Antibody mutations at the surface of a chagasin domain

The surface this antibody covers is a patch of beta strands and adjoining loops, with exposed hydrophobic side chains among polar and charged ones. It belongs to a proteinase inhibitor I42 chagasin domain-containing protein from Flavobacteriaceae.

Target sequence: MLSIGLVTIGCGRPITKNDNGRIIELSEDDVFTIKLKEPVQSEYEWSIVSKNNHIKLTEPIIRNDTDISTEFTFEFKTVGTGEDFLKLVYTNGPFIKDSFELRVIVGTIGRIEANER

Starting antibody Fv: VH: QVQLVQSGAEVKETGESLNISCKVSGNNFDFYSYSWVRQMPGNGLEWMGRIYLLFNKINYRPSFQGHVTISADKSTSTAYLQWRSLKASDTAMYYCARHPLYEVNEDDEDDGEDIWGQGTMVTVSS VL: EIVMTQSPLTLPVTPGAPASISCRSSQSLVHVDGISVLDWYLQKPGQSPQLLIYLASNRASGVPDRFSGSGSGTDFTLKISRVEAEDVGVYYCMQFLGLSDFGQGTRLEIK

The two are predicted to dock like this:
């Protein structure tokens, strides 16, 4: 069984695809950023498909195209204590190419019991 | 067995509103897309639009944009096609159809299966 | 809009003979991942359309082996190796690369 540990987000470090399936723990009114990088000229888009009650986007999703890649930036702010299961999907029409999941715990400070997983 | 059951035939006049429905039995309503297809008397099939429930996205054929509204109610597993103001040229059979989503990199995902409703005949007199 | 052109529009066939229906698109139907997004449907008299072939060449569940699809890009073919009386109806190709478009239909008849 792969170990799933608590990930403490450092100041200013964005969450990337390498954090897929992880758990993050934040306080109320914290911000965090997800950056998802894809090959250039993709007709695919990342979008939010989960219903979330404790995080919200602070800005529209940012798509930055370069000659070699496309990067999608999601800026979130935590609102109220609780837990969200964030899910993003990378789609074009009926085709789903990738997904990203993140468990977000808000306002719970200090402890996540590893054995409860 | 999954079924798409459409609302009954309608006889209307030009300028009236109309809402026809497509109720989907079974589970996983949210994990499919749904199209509306028009077939005018004696004619072929014409795609009108599609709703992707997973992404909350709706695509319309441009000729139907603004004339019809496609929507769905996840709590009742029902897709809808709505007119605010019917035209005589809206006289046709209307089908709903369920379409799969395809996961590009999964070897063990189920193949897609299209399932069609029985049709709703709409007659619009001027 | 992608124009989908079927030929022939009417296809009389002797029972037991093979049949072939062509579908051509005005643009390539190859999705960015190399998949041709083209389905084939049959509408039997008085019935709703039913799926025969999906993604150009995959036979839908319950469809007899005598039906096959081939082609990619802009040129697609539906073949019936031995036509039976139950195959009568109108055959449609449909693209779904972005929006969707049907061909005009091919009416298959037993002569």
């Amino acid at each position: 069984m792969l170990s799933i540990g608590l990930v403490t987000i450092g100041c200013g470090r964005p969450i990337t695809k390498n954090d897929n399936g992880r758990i993050i723990e934040l306080s109320e009114d914290d911000v965090f950023t997800i950056k998802l990088k894809e090959p250039v000229q993709s007709e695919y888009e990342w979008s939010i498909v989960s219903k979330n009650n404790h995080i919200k986007l602070t800005e529209p999703i940012i798509r930055n195209d370069t000659d070699i890649s496309t990067e999608f930036t999601f800026e979130f702010k935590t609102v109220g204590t609780g837990e969200d299961f964030l899910k993003l999907v990378y789609t074009n029409g009926p085709f789903i190419k990738d997904s990203f999941e993140l468990r977000v715990i808000v306002g719970t400070i200090g402890r996540i019991e590893a054995n409860e997983r | 067995q999954v079924q798409l059951v459409q609302s009954g035939a309608e006889v209307k006049e030009t300028g009236e509103s109309l809402n026809i429905s497509c109720k989907v039995s079974g589970n996983n309503f949210d994990f499919y897309s749904y199209s509306w297809v028009r077939q005018m008397p004696g004619n072929g099939l014409e795609w009108m639009g599609r709703i992707y429930l997973l992404f909350n996205k709706i695509n319309y054929r441009p000729s139907f944009q603004g004339h019809v509204t496609i929507s769905a109610d996840k709590s009742t597993s029902t897709a809808y096609l709505q007119w605010r103001s019917l035209k005589a040229s809206d006289t046709a059979m209307y089908y709903c159809a369920r379409h799969p989503l395809y996961e590009v990199n999964e070897d063990d995902e189920d193949d897609g299966e299209d399932i069609w409703g029985q049709g709703t005949m709409v007659t619009v007199s001027s | 809009e992608i124009v989908m052109t079927q030929s022939p529009l009417t296809l009389p066939v002797t029972p037991g003979a093979p049949a072939s229906i062509s579908c051509r698109s005005s643009q390539s139907l190859v999705h960015v991942d190399g998949i041709s997004v083209l389905d084939w449907y049959l509408q039997k008299p008085g019935q709703s359309p039913q799926l025969l072939i999906y993604l150009a060449s995959n036979r839908a569940s319950g469809v007899p082996d005598r039906f096959s699809g081939s082609g990619s890009g802009t040129d697609f073919t539906l073949k019936i190796s031995r036509v039976e009386a139950e195959d009568v109806g109108v055959y449609y190709c449909m693209q779904f690369l972005g929006l969707s478009d049907f061909g005009q239909g091919t009416r298959l008849e037993i002569k």

Numbering is sequential along each chain, not an antibody scheme. All structures are modelled, and all binding effects are computed from them rather than measured. Each design is compared with the template, the best design so far.

The first design puts serine in place of heavy-chain Tyr52, which rests against target Gly93 and Pro94, and isoleucine in place of heavy-chain Pro100, which grazes Pro94. Predicted affinity is far lower. The antibody cannot be placed reliably, perhaps because serine is too small to cover that target loop.

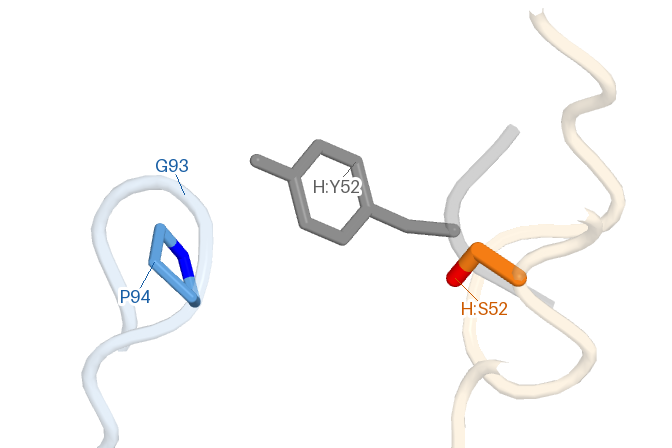
Serine in place of heavy-chain Tyr52 near target Gly93 and Pro94, with the old side chain gray, the new one orange and target residues blue. Only one of the repeated predictions is pictured each time, with dashes for its possible hydrogen bonds; a bond that most other predictions lack is treated as absent in the text.

The next design has arginine in place of heavy-chain Tyr52, over the same loop, and leucine in place of light-chain Asp33, which hydrogen-bonds to target Tyr44 and forms a salt bridge with target Lys97. It scores far below the template. Its binding geometry is uncertain, and losing either the ring or the charge pair could be responsible.

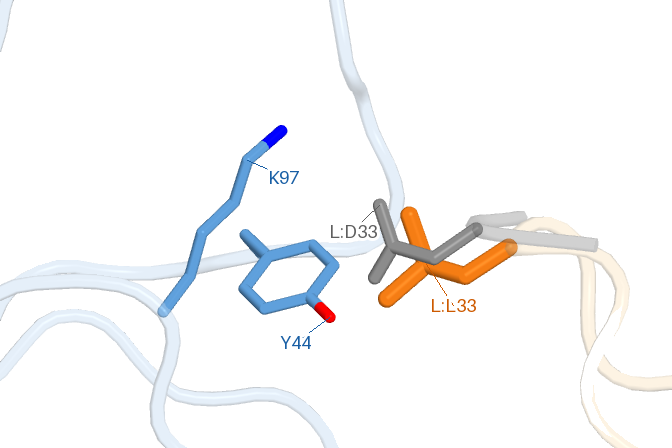
Leucine in place of light-chain Asp33, with target Tyr44 and Lys97.

Heavy-chain Tyr102 lies against target Pro94 and Phe95 and makes backbone hydrogen bonds with Pro94 and Ile96, while heavy-chain Asn105 bonds to the backbone of target Lys97. Valine in place of Tyr102, with tryptophan in place of Asn105, is predicted to impair binding greatly. No dependable complex emerges. Valine may cover too little surface, or tryptophan may crowd the strand.

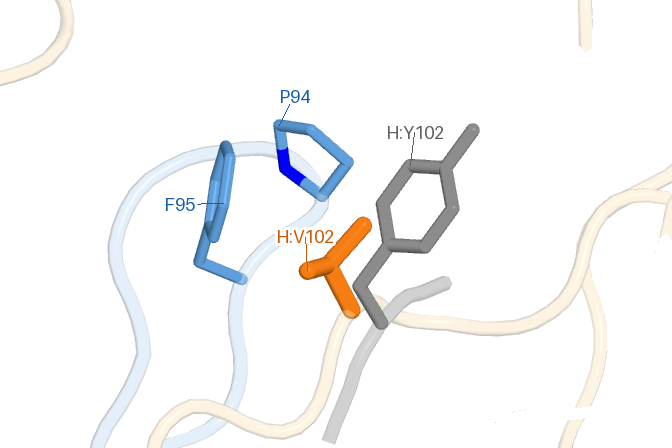
Valine in place of heavy-chain Tyr102, with target Pro94 and Phe95.

Valine goes in place of heavy-chain Leu54, which contacts target Val49, and arginine in place of heavy-chain Pro100, at the edge of target Pro94. This design comes out far behind in the prediction. Without a reliable structure, shorter reach at 54 and a reshaped loop at 100 are only possible causes.

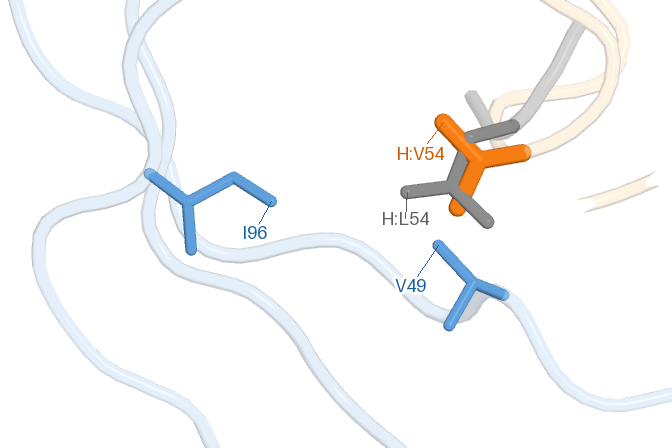
Valine in place of heavy-chain Leu54, with target Val49 and Ile96.

Heavy-chain Val104 touches target Phe95 and Lys97 and pairs its backbone with Ile96, whereas heavy-chain Asp108 has no lasting contact. With isoleucine in place of Val104 and phenylalanine in place of Asp108, the antibody is predicted to bind more tightly. Isoleucine keeps valine's contacts and adds packing against Ile96, and phenylalanine brushes Phe95. Fuller coverage of this hydrophobic stretch probably helps, though neither mutation is tested alone. Both enter the template.

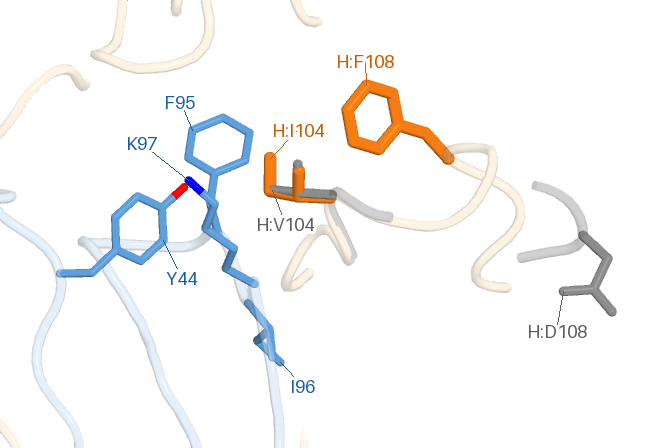
Isoleucine and phenylalanine in place of heavy-chain Val104 and Asp108, with target Tyr44, Phe95, Ile96 and Lys97.

Next come isoleucine in place of heavy-chain Leu101, which sits against target Pro94 and Ile96, and tyrosine in place of light-chain Phe96, which also meets Pro94. Predicted affinity is lower. Both residues keep the same partners, so the contacts do not explain the loss.

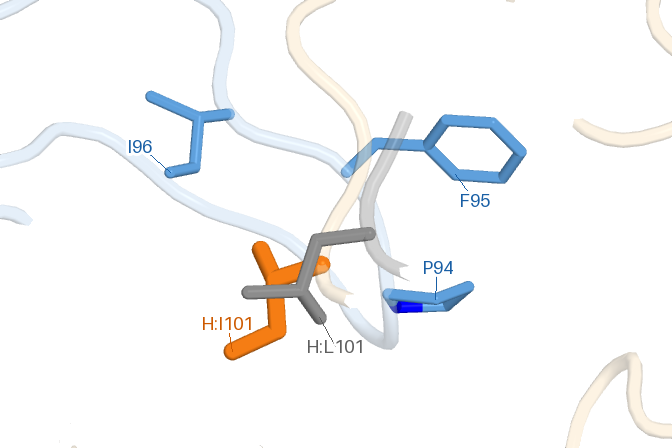
Isoleucine in place of heavy-chain Leu101, with target Pro94, Phe95 and Ile96.

Another design puts asparagine in place of heavy-chain Phe108, which skims target Phe95, and leucine in place of light-chain Asp33, the partner of target Tyr44 and Lys97. It is predicted to bind more weakly. Neither new residue holds a contact, and light-chain Ile35 loses Phe95. Leucine's inability to supply aspartate's hydrogen bond and salt bridge is a likely contributor.

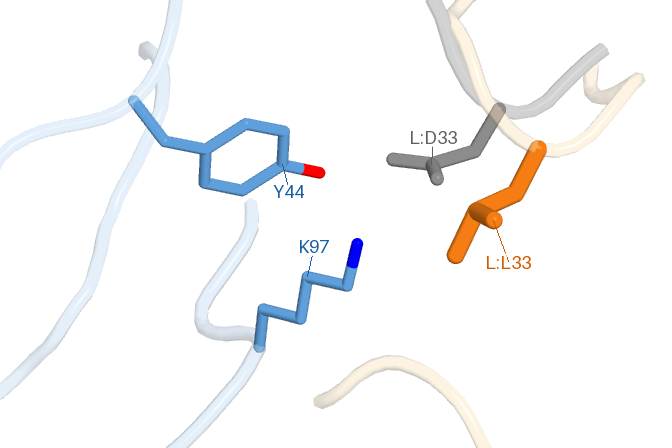
Leucine in place of light-chain Asp33, with target Tyr44 and Lys97.

Light-chain His31 nestles among target Tyr44, Asn92 and Phe95 and hydrogen-bonds to Asn92, while light-chain Ser36 has no regular target partner. Asparagine in place of His31, with threonine in place of Ser36, is predicted to improve binding, and both are kept. Asparagine only brushes Asn92 and Phe95, and threonine stays out of contact. Heavy-chain Ile104 loses its packing against target Ile96, and heavy-chain Asn105 its bond to target Lys97. A new salt bridge between heavy-chain Lys57 and target Glu45 suggests that a shift in the overall fit outweighs these losses.

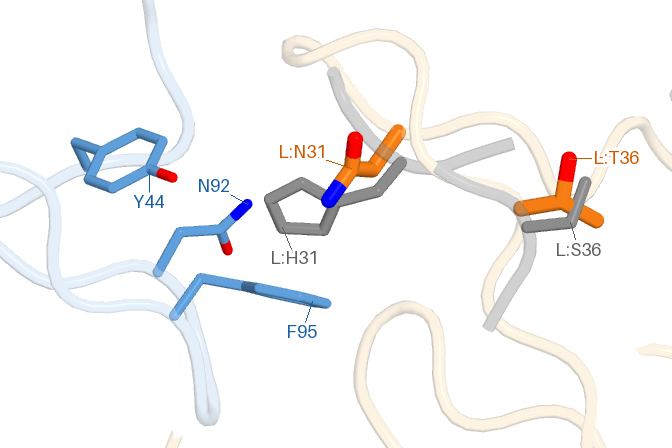
Asparagine and threonine in place of light-chain His31 and Ser36, with target Tyr44, Asn92 and Phe95.

Isoleucine now goes in place of heavy-chain Glu103, which leans on target Ile96, and valine in place of light-chain Ile35, which touches target Phe95. Predicted affinity is about unchanged, and the template stays. Valine retains Phe95, while lighter contact with Ile96 at position 103 may be offset by heavy-chain Ile104 regaining its packing there.

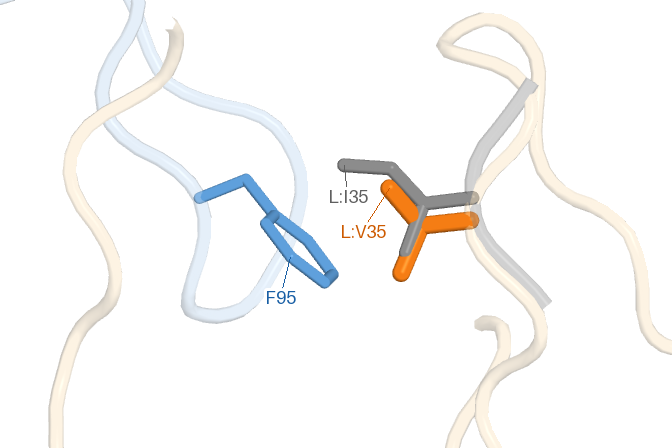
Valine in place of light-chain Ile35, with target Phe95.

In the heavy chain, the next design puts histidine in place of Phe55, which contacts target Thr91, and glycine in place of Lys57, the partner of target Glu45. In the light chain, it puts lysine in place of Val32, against target Glu43 and Tyr44, and tryptophan in place of Phe96, against target Pro94 and Phe95. It scores far below the template. Gains include hydrogen bonds from histidine to target Ser47 and Thr91 and a salt bridge from the new lysine to Glu43, while tryptophan keeps both partners. However, the Glu45 bridge disappears, light-chain position 32 loses Tyr44, and heavy-chain Tyr52 loses Pro94. Exposed polar bonds compete with water and may not repay those losses.

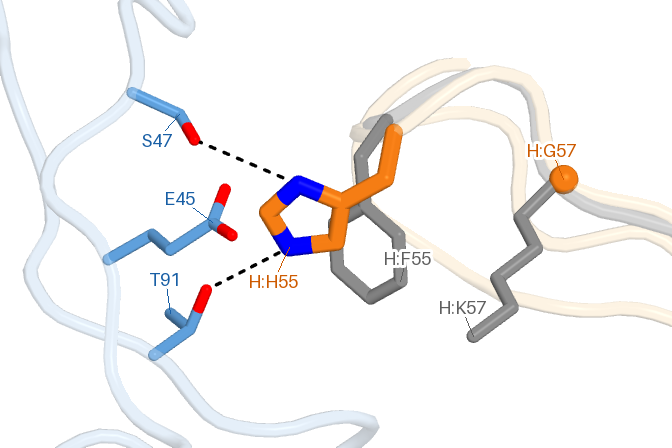
Histidine and glycine in place of heavy-chain Phe55 and Lys57, with target Glu45, Ser47 and Thr91 and the old antibody overlaid on the new pose.

Asparagine in place of heavy-chain Tyr52, over target Gly93 and Pro94, is paired with glycine in place of heavy-chain Asn105, which now just reaches target Lys97. The antibody is predicted to bind much more weakly. Neither replacement engages the target, and other contacts rearrange, consistent with the tyrosine ring helping to seat the antibody.

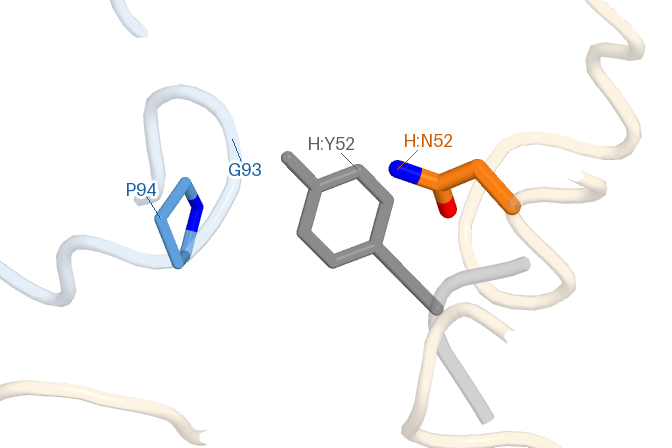
Asparagine in place of heavy-chain Tyr52, with target Gly93 and Pro94.

The heavy chain next takes asparagine in place of Phe55, against target Thr91, and isoleucine in place of Glu103, against target Ile96. It also takes proline in place of Leu53 and glycine in place of Asp111, neither a regular contact. This design comes out ahead in the prediction and becomes the template. Asparagine hydrogen-bonds to target Ser47, and heavy-chain Ile103 and Ile104 both press against Ile96. Matching polar with polar and hydrophobic with hydrophobic may help, although Ile103 was also in an earlier design that scored level. Proline and glycine remain off the target but could alter loop shape.

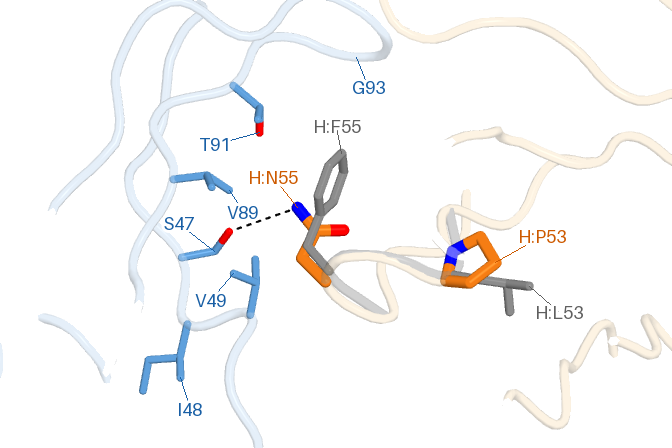
Asparagine and proline in place of heavy-chain Phe55 and Leu53, with target residues including Ser47, Val49 and Thr91.

Another heavy-chain design puts threonine in place of Leu54, beside target Val49, and aspartate in place of Lys57, paired with target Glu45. It adds isoleucine in place of Leu101 and glutamate in place of Tyr102, which together cover target Pro94 through Ile96. Predicted affinity is far lower. No trustworthy pose results. Plausibly, aspartate repels Glu45 and glutamate suits the hydrophobic stretch poorly.

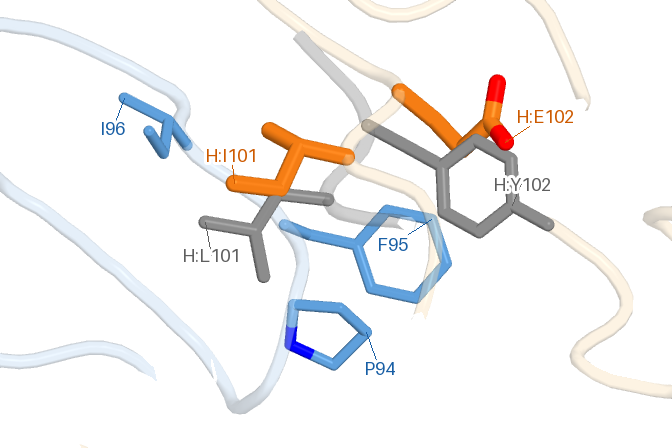
Glutamate and isoleucine in place of heavy-chain Tyr102 and Leu101, with target Pro94, Phe95 and Ile96.

Phenylalanine in place of heavy-chain Asp114 and glycine in place of light-chain Ala60 change positions without persistent target contact. The pair is predicted to impair binding severely. The new residues also lack contacts, so the interface offers no explanation, though the antibody's own structure might be disturbed.

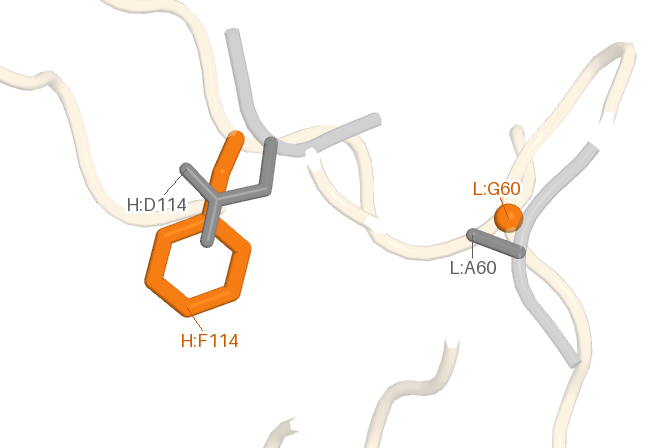
Phenylalanine in place of heavy-chain Asp114 and glycine in place of light-chain Ala60, with no target residue near enough to draw.

Heavy-chain Tyr52, Leu101 and Tyr102 and light-chain Phe96 all touch target Pro94 and a nearby residue. With valine, isoleucine, glutamate and leucine in their respective places, the design scores far below the template. The complex cannot be modelled with confidence, possibly because the aromatic enclosure around Pro94 is gone.

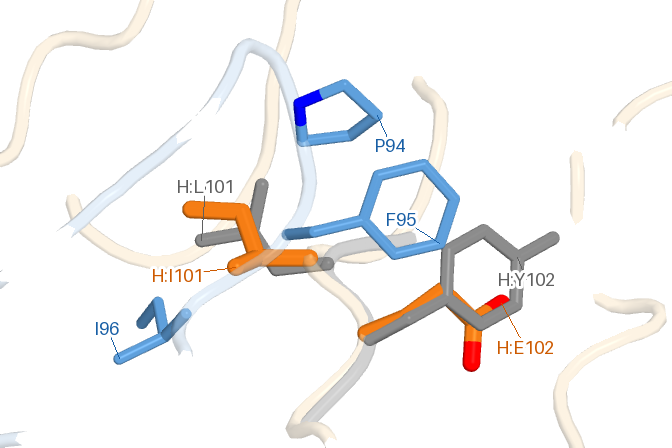
Glutamate and isoleucine in place of heavy-chain Tyr102 and Leu101, with target Pro94, Phe95 and Ile96.

The best design is the standing template, carrying heavy-chain Pro53, Asn55, Ile103, Ile104, Phe108 and Gly111 and light-chain Asn31 and Thr36. Its interface is confidently modelled, and its predicted affinity is far higher than the starting antibody's.

Final sequence: VH: QVQLVQSGAEVKETGESLNISCKVSGNNFDFYSYSWVRQMPGNGLEWMGRIYPLNNKINYRPSFQGHVTISADKSTSTAYLQWRSLKASDTAMYYCARHPLYIINEDFEDGGEDIWGQGTMVTVSS VL: EIVMTQSPLTLPVTPGAPASISCRSSQSLVNVDGITVLDWYLQKPGQSPQLLIYLASNRASGVPDRFSGSGSGTDFTLKISRVEAEDVGVYYCMQFLGLSDFGQGTRLEIK

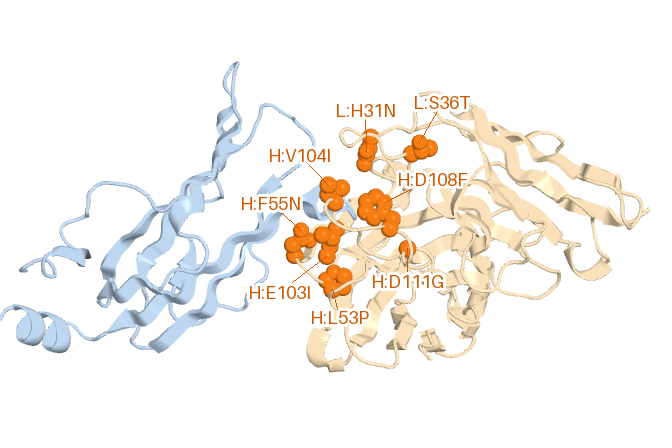
The final complex, with the target pale blue, the antibody pale orange and side chains that differ from the start as orange spheres.

The predictions favor hydrophobic cover over target Pro94, Phe95 and Ile96. That means aromatic rings at heavy-chain 52 and 102 and light-chain 96, and aliphatic side chains at heavy-chain 101, 103 and 104 and light-chain 35 and 37, with backbone hydrogen bonds from heavy-chain 102 and 104. Around this core, the favored design pairs heavy-chain Leu54, Asn55 and Lys57 with target Val49, Ser47 and Glu45, and light-chain Asp33 with target Tyr44 and Lys97.

The predictions disfavor stripping those rings, putting charge in the core or breaking the flanking salt bridges. They also suggest caution at heavy-chain Pro100, Leu101 and Asp114 and light-chain Ala60, even when a mutation looks mild or remote. Because every design combines mutations, these preferences for individual positions remain inferences.